The target is UPF0102 protein COT25_03000 from the Parcubacteria group.

Target sequence: MKHIQVGNTGERIARKFCIRKGWNILHTNWRAGRGELDIVAQDGATTIFIEVKSRTSDTFGYPEEALTPHKQQSLRKVISAYCAHFRITRFRVDVLCVEIKGRKANVRHLKDVELLPNSR

Starting minibinder sequence: MTLSPRTQFLLRVLARTSPEWWRSASEEDKARFLEETRAELAELGVDVHPGAVEQVDEHVDFEIIDLDDDDQ

Modelled complex:
């Protein structure tokens, strides 16, 4: 059986969340080098880089190590590439933790994560 | 290169609760949970300002989304 898309149920749910917030989705799975931006959205003049973490079990919460120093550095690099390519001057980084529980998903949204000092 | 104490606190809050519990918990239970979370971080050497407890709702949102509805 062939999948028509390499869809991640968690990323589909995260896109639904963005639409409910009234944000415009600019890109999904945008890549530069070895980094990837799960969702790039826009709310007014602000570009929002959204890291999506998904799980199908609730035996753990989403541990803080999901944003390890290595992951933070990887995100920083790809965000810088995106901003340079598209001339983005105002942005923030959000995290969506999606936990799939049967026919429902629990979405936990952290707004405006500090990854590093802004370099622009 | 570490996350700020406030961000570490908010991530730990996200990791240790659920939308279902958050919606149903009393304000007293939420306050206890948040203060216990701040105390845990203090034991790890991460000093989170008490004001961060009062600002959780500004930075954290919880939703439950049905997988099969709204796109039909």
């Amino acid at each position: 059986m062939k999948h028509i898309q390499v869809g991640n149920t968690g990323e589909r749910i995260a896109r639904k969340f963005c639409i409910r917030k009234g944000w415009n989705i600019l890109h999904t799975n945008w890549r530069a080098g070895r980094g990837e931006l799960d969702i790039v959205a826009q709310d007014g003049a602000t570009t929002i880089f959204i890291e999506v973490k998904s799980r199908t079990s609730d035996t753990f919460g989403y541990p803080e190590e999901a944003l390890t120093p290595h992951k933070q550095q990887s995100l920083r690099k790809v965000i810088s590439a995106y901003c340079a390519h598209f001339r983005i001057t105002r942005f923030r980084v959000d995290v969506l933790c999606v936990e799939i529980k049967g026919r429902k998903a629990n979405v936990r949204h952290l707004k405006d994560v500090e990854l590093l000092p802004n370099s622009r | 290169m570490t996350l700020s104490p406030r961000t570490q606190f908010l991530l730990r809050v996200l990791a240790r609760t659920s939308p279902e519990w958050w919606r149903s918990a009393s304000e007293e239970d939420k306050a206890r949970f948040l203060e216990e979370t701040r105390a845990e971080l203090a034991e790890l050497g991460v000093d989170v300002h008490p004001g961060a407890v009062e600002q959780v709702d500004e930075h954290v949102d919880f939703e439950i989304i049905d997988l099969d509805d709204d796109d039909q």

Every structure and outcome here is a computed prediction, not a laboratory measurement.

## Design 1: A15R/E58R

The binder's Ala15 rests against target Gly61, while Glu58 only grazes target Lys111. What do arginines do here?

Prediction: The pair is predicted to improve binding and becomes the parent sequence, the basis for further mutations. Arg15 reaches target Tyr62 and Pro63 and takes over the salt bridge to target Glu64 from binder Arg12. Arg58 stays peripheral, so Arg15 seems the likelier contributor.

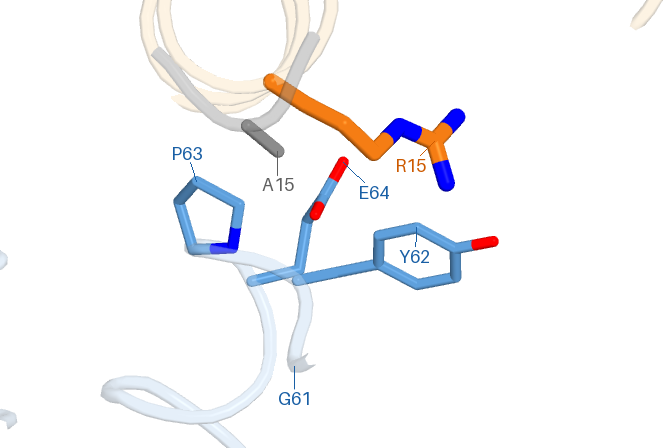
A15R beside target Gly61, Tyr62, Pro63 and Glu64, with the old side chain gray, the new one orange and target residues blue. These views use one predicted model apiece and draw its polar contacts as dashes; the text follows the consensus of the predictions, so the two can differ.

## Design 2: T7A/V13L/R15K

Thr7 skims target Leu67, Val113 and Glu114, Val13 has no steady partner, and Arg15 engages target Tyr62, Pro63 and Glu64. How do these replacements fare?

Prediction: Together they are predicted to impair binding greatly. Ala7 and Leu13 make no lasting contact. Lys15 keeps the salt bridge but leaves Tyr62 and Pro63, suggesting that arginine's broad tip offers more than charge.

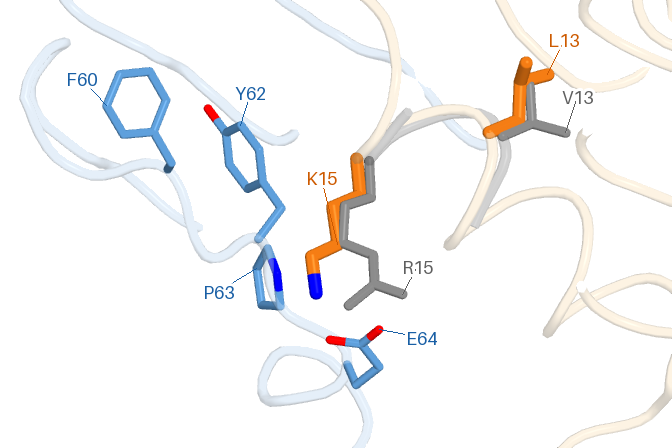
R15K and V13L, with target Phe60, Tyr62, Pro63 and Glu64.

## Design 3: L11I/P19W

Leu11 lies against target Pro63, Glu64 and Leu110, and Pro19 against target Asn106. What follows from reshaping both?

Prediction: These mutations are predicted to impair binding. Ile11 keeps the same neighbors and Trp19 hydrogen-bonds to Asn106, but binder Glu20 loses its links to target Lys101 and Asn106. The bulky ring may unsettle the start of the binder's second helix.

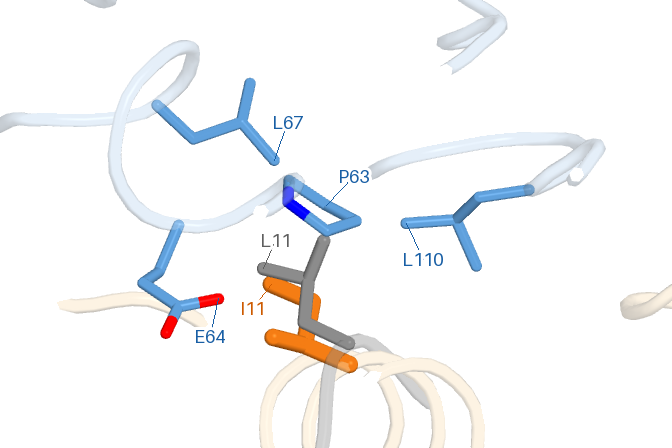
L11I with target Pro63, Glu64, Leu67 and Leu110.

## Design 4: L10F/F62W/L67Q

Leu10 touches target Leu110, Phe62 meets target Arg108, and Leu67 nestles among target Ile13, Arg103 and Lys104. What do larger rings and an amide bring?

Prediction: The combination is predicted to impair binding. Phe10 retains its contact, but Trp62 only brushes the target. Gln67 gains hydrogen bonds yet leaves Lys104, and its polar tip may suit the greasy Ile13 poorly.

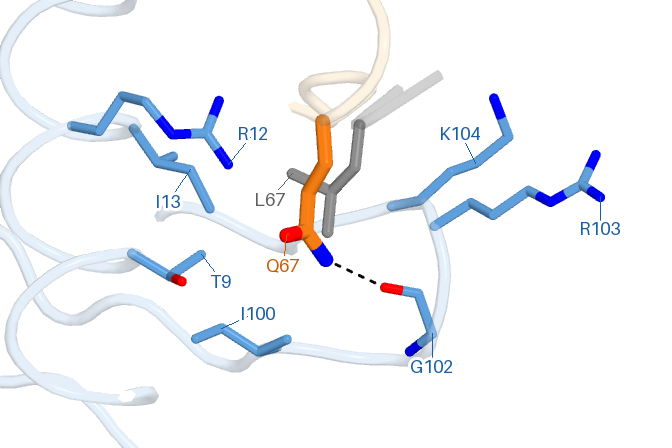
L67Q among target residues including Arg12, Ile13, Gly102, Arg103 and Lys104.

## Design 5: L3H/H59F

Leu3 contacts target Leu67 and Gln72, while His59 pairs its backbone with target Lys111. What happens with histidine at 3 and phenylalanine at 59?

Prediction: This design is predicted to improve binding and becomes the parent sequence. His3 retains only Leu67. Phe59 preserves the backbone pairing and leans on target Asp112, while binder Thr7 and Asp57 gain hydrogen bonds to target Glu114 and Lys111. The nonpolar ring may help seat this region.

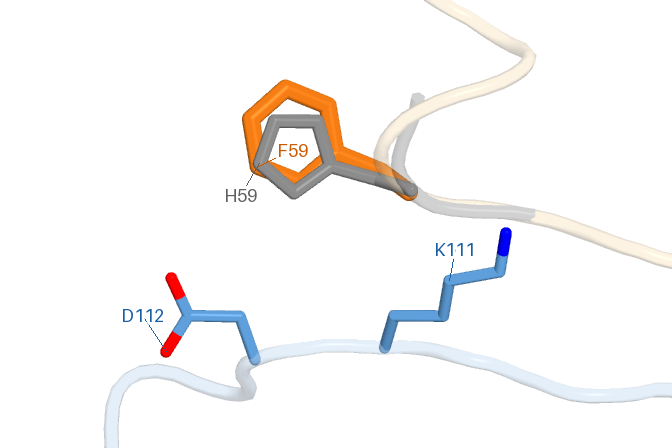
H59F with target Lys111 and Asp112.

## Design 6: S4A/D57R/I65H

Ser4 hydrogen-bonds to target Glu114 and Asp57 to target Lys111. Ile65, on the binder's strand, covers target Ile13, Lys16, Phe17 and Val107. How does changing all three play out?

Prediction: The changes are predicted to impair binding severely. Ala4 and Arg57 lose those hydrogen bonds, and binder Thr7 loses its own. His65 adds one to target Arg20 but puts a polar ring on a largely hydrophobic patch, a plausible further cost.

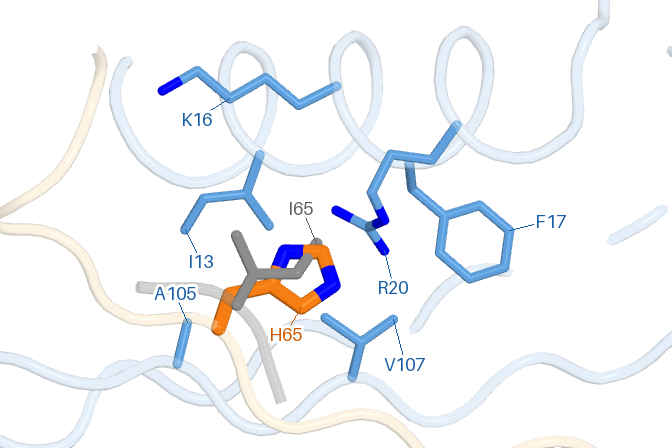
I65H with target Ile13, Lys16, Phe17, Arg20, Ala105 and Val107.

## Design 7: F59Y/I64L/D68E

Phe59 adjoins target Lys111 and Asp112, Ile64 touches target Lys104, and Asp68 forms a salt bridge with target Arg103. What do three conservative swaps do?

Prediction: They are predicted to impair binding. Tyr59 keeps the same contacts and Leu64 adds some, but the longer Glu68 loses the salt bridge. That loss may matter, as may leucine's weaker preference for strands.

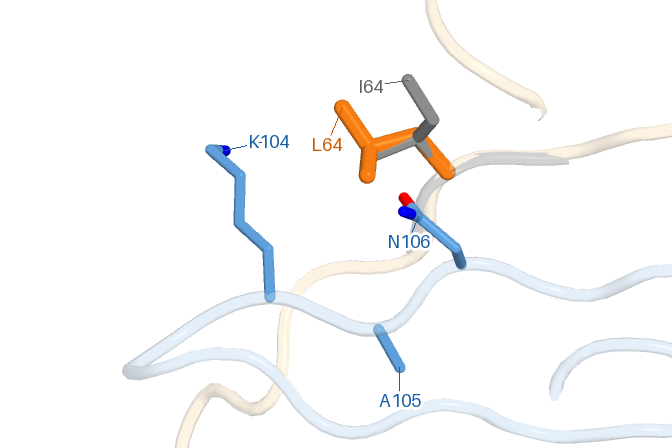
I64L with target Lys104, Ala105 and Asn106.

## Design 8: T7Q/E63D/Q72V

Thr7 hydrogen-bonds to target Glu114, Glu63 engages target Phe17, Arg20 and Val107, and the binder's Gln72 has no stable partner. What is the effect of replacing them?

Prediction: The trio is predicted to improve binding and becomes the parent sequence. Gln7 lies along Glu114 and bonds to its backbone, Asp63 preserves the existing contacts, and Val72 reaches target Arg103. Binder Asp66 and Asp68 gain salt bridges to target Lys104 and Lys16, so the acidic tail may sit better on this basic surface.

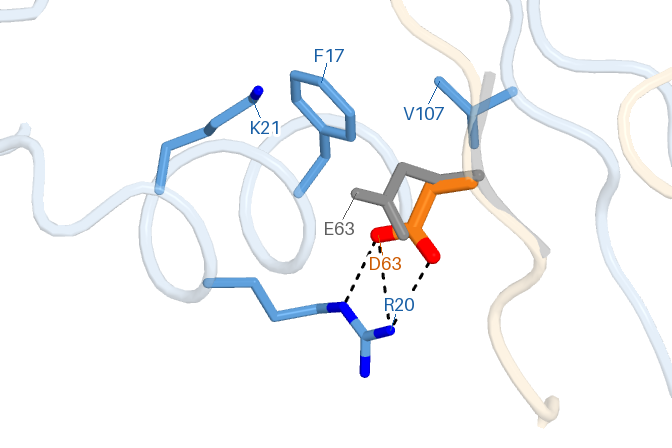
E63D with target Phe17, Arg20, Lys21 and Val107.

## Design 9: E20K/V72I

Glu20 forms a salt bridge with target Lys101 and a hydrogen bond with target Asn106, while Val72 touches target Arg103. What comes of a charge reversal and a larger final residue?

Prediction: Predicted binding is essentially unchanged, and the parent sequence stays. Ile72 still meets Arg103. Lys20 loses its hold on the target, suggesting that Glu20's contacts are dispensable.

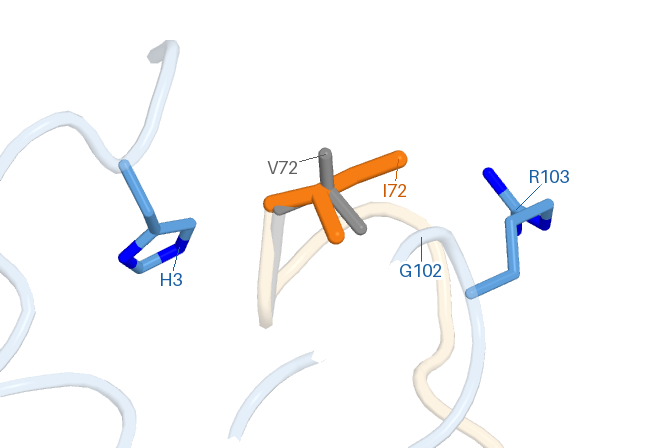
V72I with target His3, Gly102 and Arg103.

## Design 10: L14A/F59M

Leu14 touches target Pro63 and Leu110 and bonds through its backbone to target Arg108. Phe59 pairs with target Lys111. How do alanine and methionine compare?

Prediction: Binding is predicted to stay about level, so the parent sequence is retained. Ala14 loses Leu110, but both positions keep their backbone bonds. New hydrogen bonds from binder Arg6 to the backbone of target Lys111 and Asp112 may offset the reduced packing.

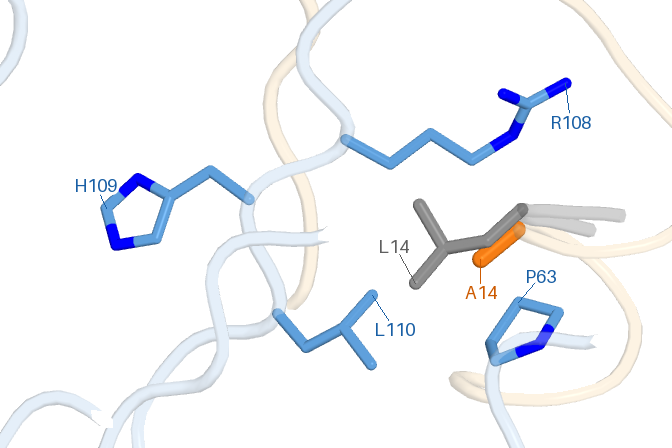
L14A with target Pro63, Arg108, His109 and Leu110.

## Design 11: D63E/I64F

Asp63 forms a salt bridge with target Arg20, and Ile64 rests on target Lys104. How does the strand respond to larger side chains?

Prediction: Enlarging both is predicted to impair binding. Glu63 switches to target Lys21, while Phe64 trades Lys104 for target Asn106 and gains a backbone bond to Arg20. The original side chains may fit the paired strands more closely.

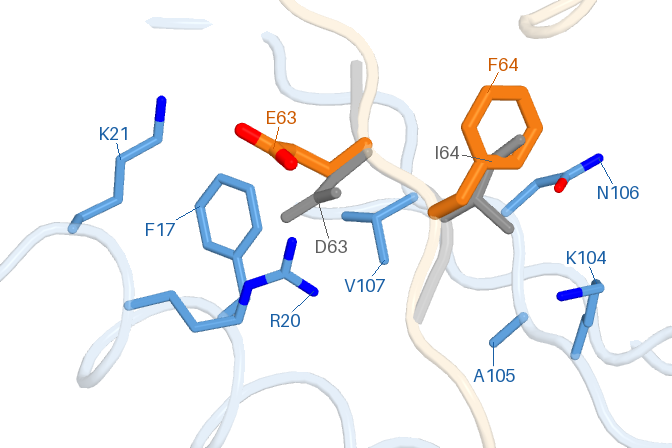
D63E and I64F with target residues including Arg20, Lys21, Lys104 and Asn106.

## Design 12: S4N/P19W

Ser4 hydrogen-bonds to target Glu114, and Pro19 sits against target Asn106 and Arg108. What changes with asparagine and tryptophan?

Prediction: This pairing is predicted to impair binding sharply. Asn4 keeps its bond, but binder Arg6 loses its salt bridge to Glu114, and Trp19 makes only glancing contact with Asn106. As in Design 3, the compact proline may fit where tryptophan cannot.

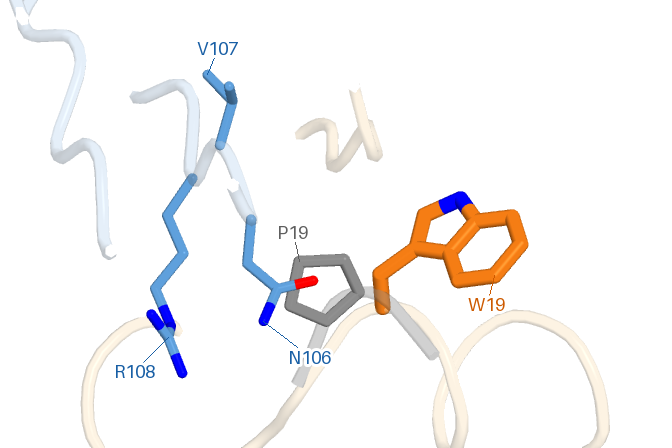
P19W with target Asn106, Val107 and Arg108.

## Design 13: Q7T/E20D/D63V

Gln7 engages target Glu114, Glu20 reaches target Lys101 and Asn106, and Asp63 balances the charge of target Arg20. What do threonine, aspartate and valine do here?

Prediction: They are predicted to impair binding heavily. Thr7 only skims Glu114, Asp20 disengages, and Val63 keeps its backbone pairing but cannot form the salt bridge. Since Design 9 tolerated losing Glu20's contacts, positions 7 and 63 are likelier causes.

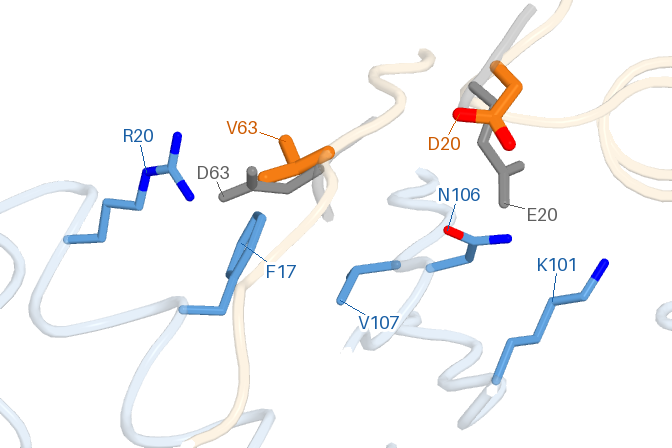
D63V and E20D with target Phe17, Arg20, Lys101, Asn106 and Val107.

## Design 14: P19S/F59N/L67I

Pro19 meets target Asn106 and Arg108, Phe59 pairs with target Lys111, and Leu67 contacts target Ile13, Arg103 and Lys104. How do two polar residues and a leucine isomer fare?

Prediction: The set is predicted to impair binding greatly. Ser19 and Asn59 add hydrogen bonds, and Ile67 also reaches target Ile100 and Ala105. However, Ser19 and binder Thr17 both lose target Arg108, perhaps because proline's rigidity held this stretch in place.

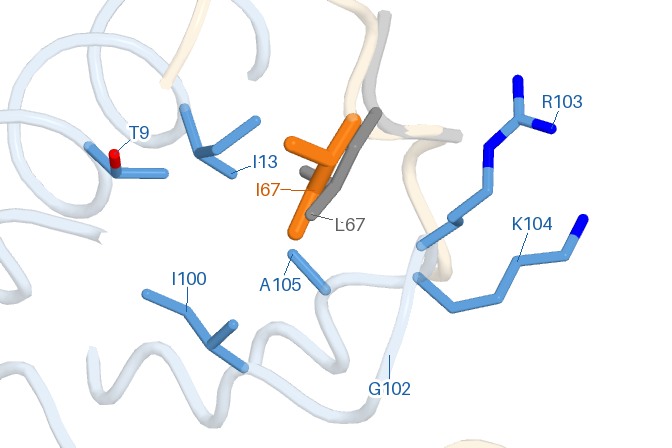
L67I with target residues including Ile13, Ile100, Arg103, Lys104 and Ala105.

## Design 15: E20D/I64Q/L67I

Glu20 contacts target Lys101 and Asn106, Ile64 touches target Lys104, and Leu67 sits by target Ile13, Arg103 and Lys104. What results from this combination?

Prediction: It is predicted to impair binding. Asp20 disengages, while Gln64 hydrogen-bonds to Asn106 and Ile67 again gains neighbors. The contacts do not readily explain the decline.

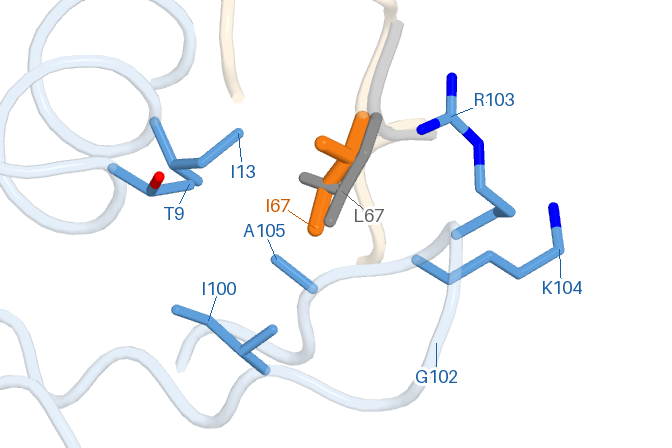
L67I near target Thr9, Ile13, Ile100 and Gly102 through Ala105.

## Design 16: Q7T/F59N

Gln7 lies along target Glu114 and bonds to its backbone, while Phe59 pairs with target Lys111. What do smaller polar residues offer?

Prediction: These mutations are predicted to impair binding. Thr7 hydrogen-bonds to Glu114 without nestling against it, Asn59 adds a bond to Lys111, and binder Leu11 loses target Leu110. Lost packing may outweigh the polar gain.

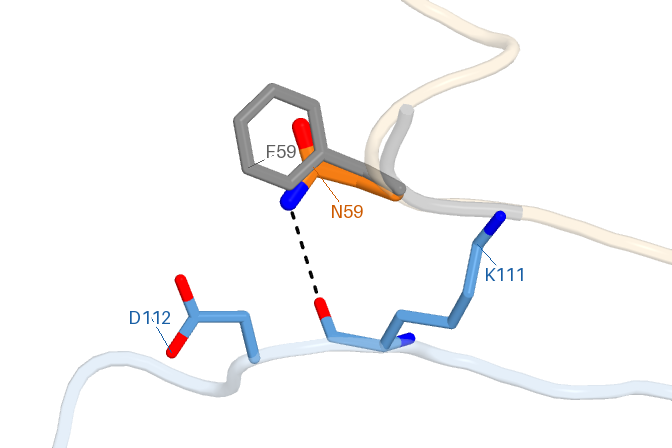
F59N with target Lys111 and Asp112.

## What the predictions favor

Design 8 is the best overall, carrying L3H/T7Q/A15R/E58R/H59F/E63D/Q72V. Its interface is modelled with confidence, and it is predicted to bind far better than the starting sequence.

Final sequence: MTHSPRQQFLLRVLRRTSPEWWRSASEEDKARFLEETRAELAELGVDVHPGAVEQVDRFVDFDIIDLDDDDV

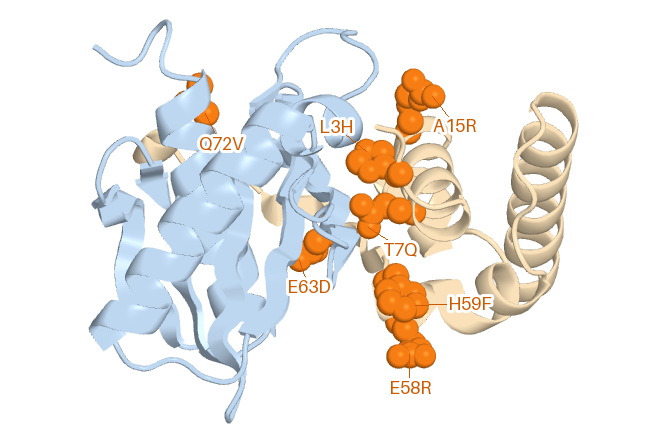
The final complex, with the target pale blue, the binder pale orange and side chains that differ from the start as orange spheres.

Mutations were always made in groups, so individual preferences are inferences. The predictions favor a binder whose backbone, at positions 59, 61, 63, 65 and 67, pairs with the target from Lys111 to Arg103. Along this stretch they favor a nonpolar Phe or Met at 59, Ile at 64, and hydrophobic Ile65 and Leu67 over target Ile13 and its neighbors. Asp61, Asp63 and the acidic tail complement target Lys21, Arg20, Lys16, Arg103 and Lys104.

Around the binder's first helix, they favor Ser4 and Gln7 at target Glu114, leucines at 10 and 11 against target Leu110, Arg15 at target Glu64, and a compact Pro19 just beyond. Positions 14, 20 and 72 appear more tolerant.

The predictions argue against bulk at 19, polar residues at 65 or 67, removing the acid at 63, and giving up close packing for an extra hydrogen bond.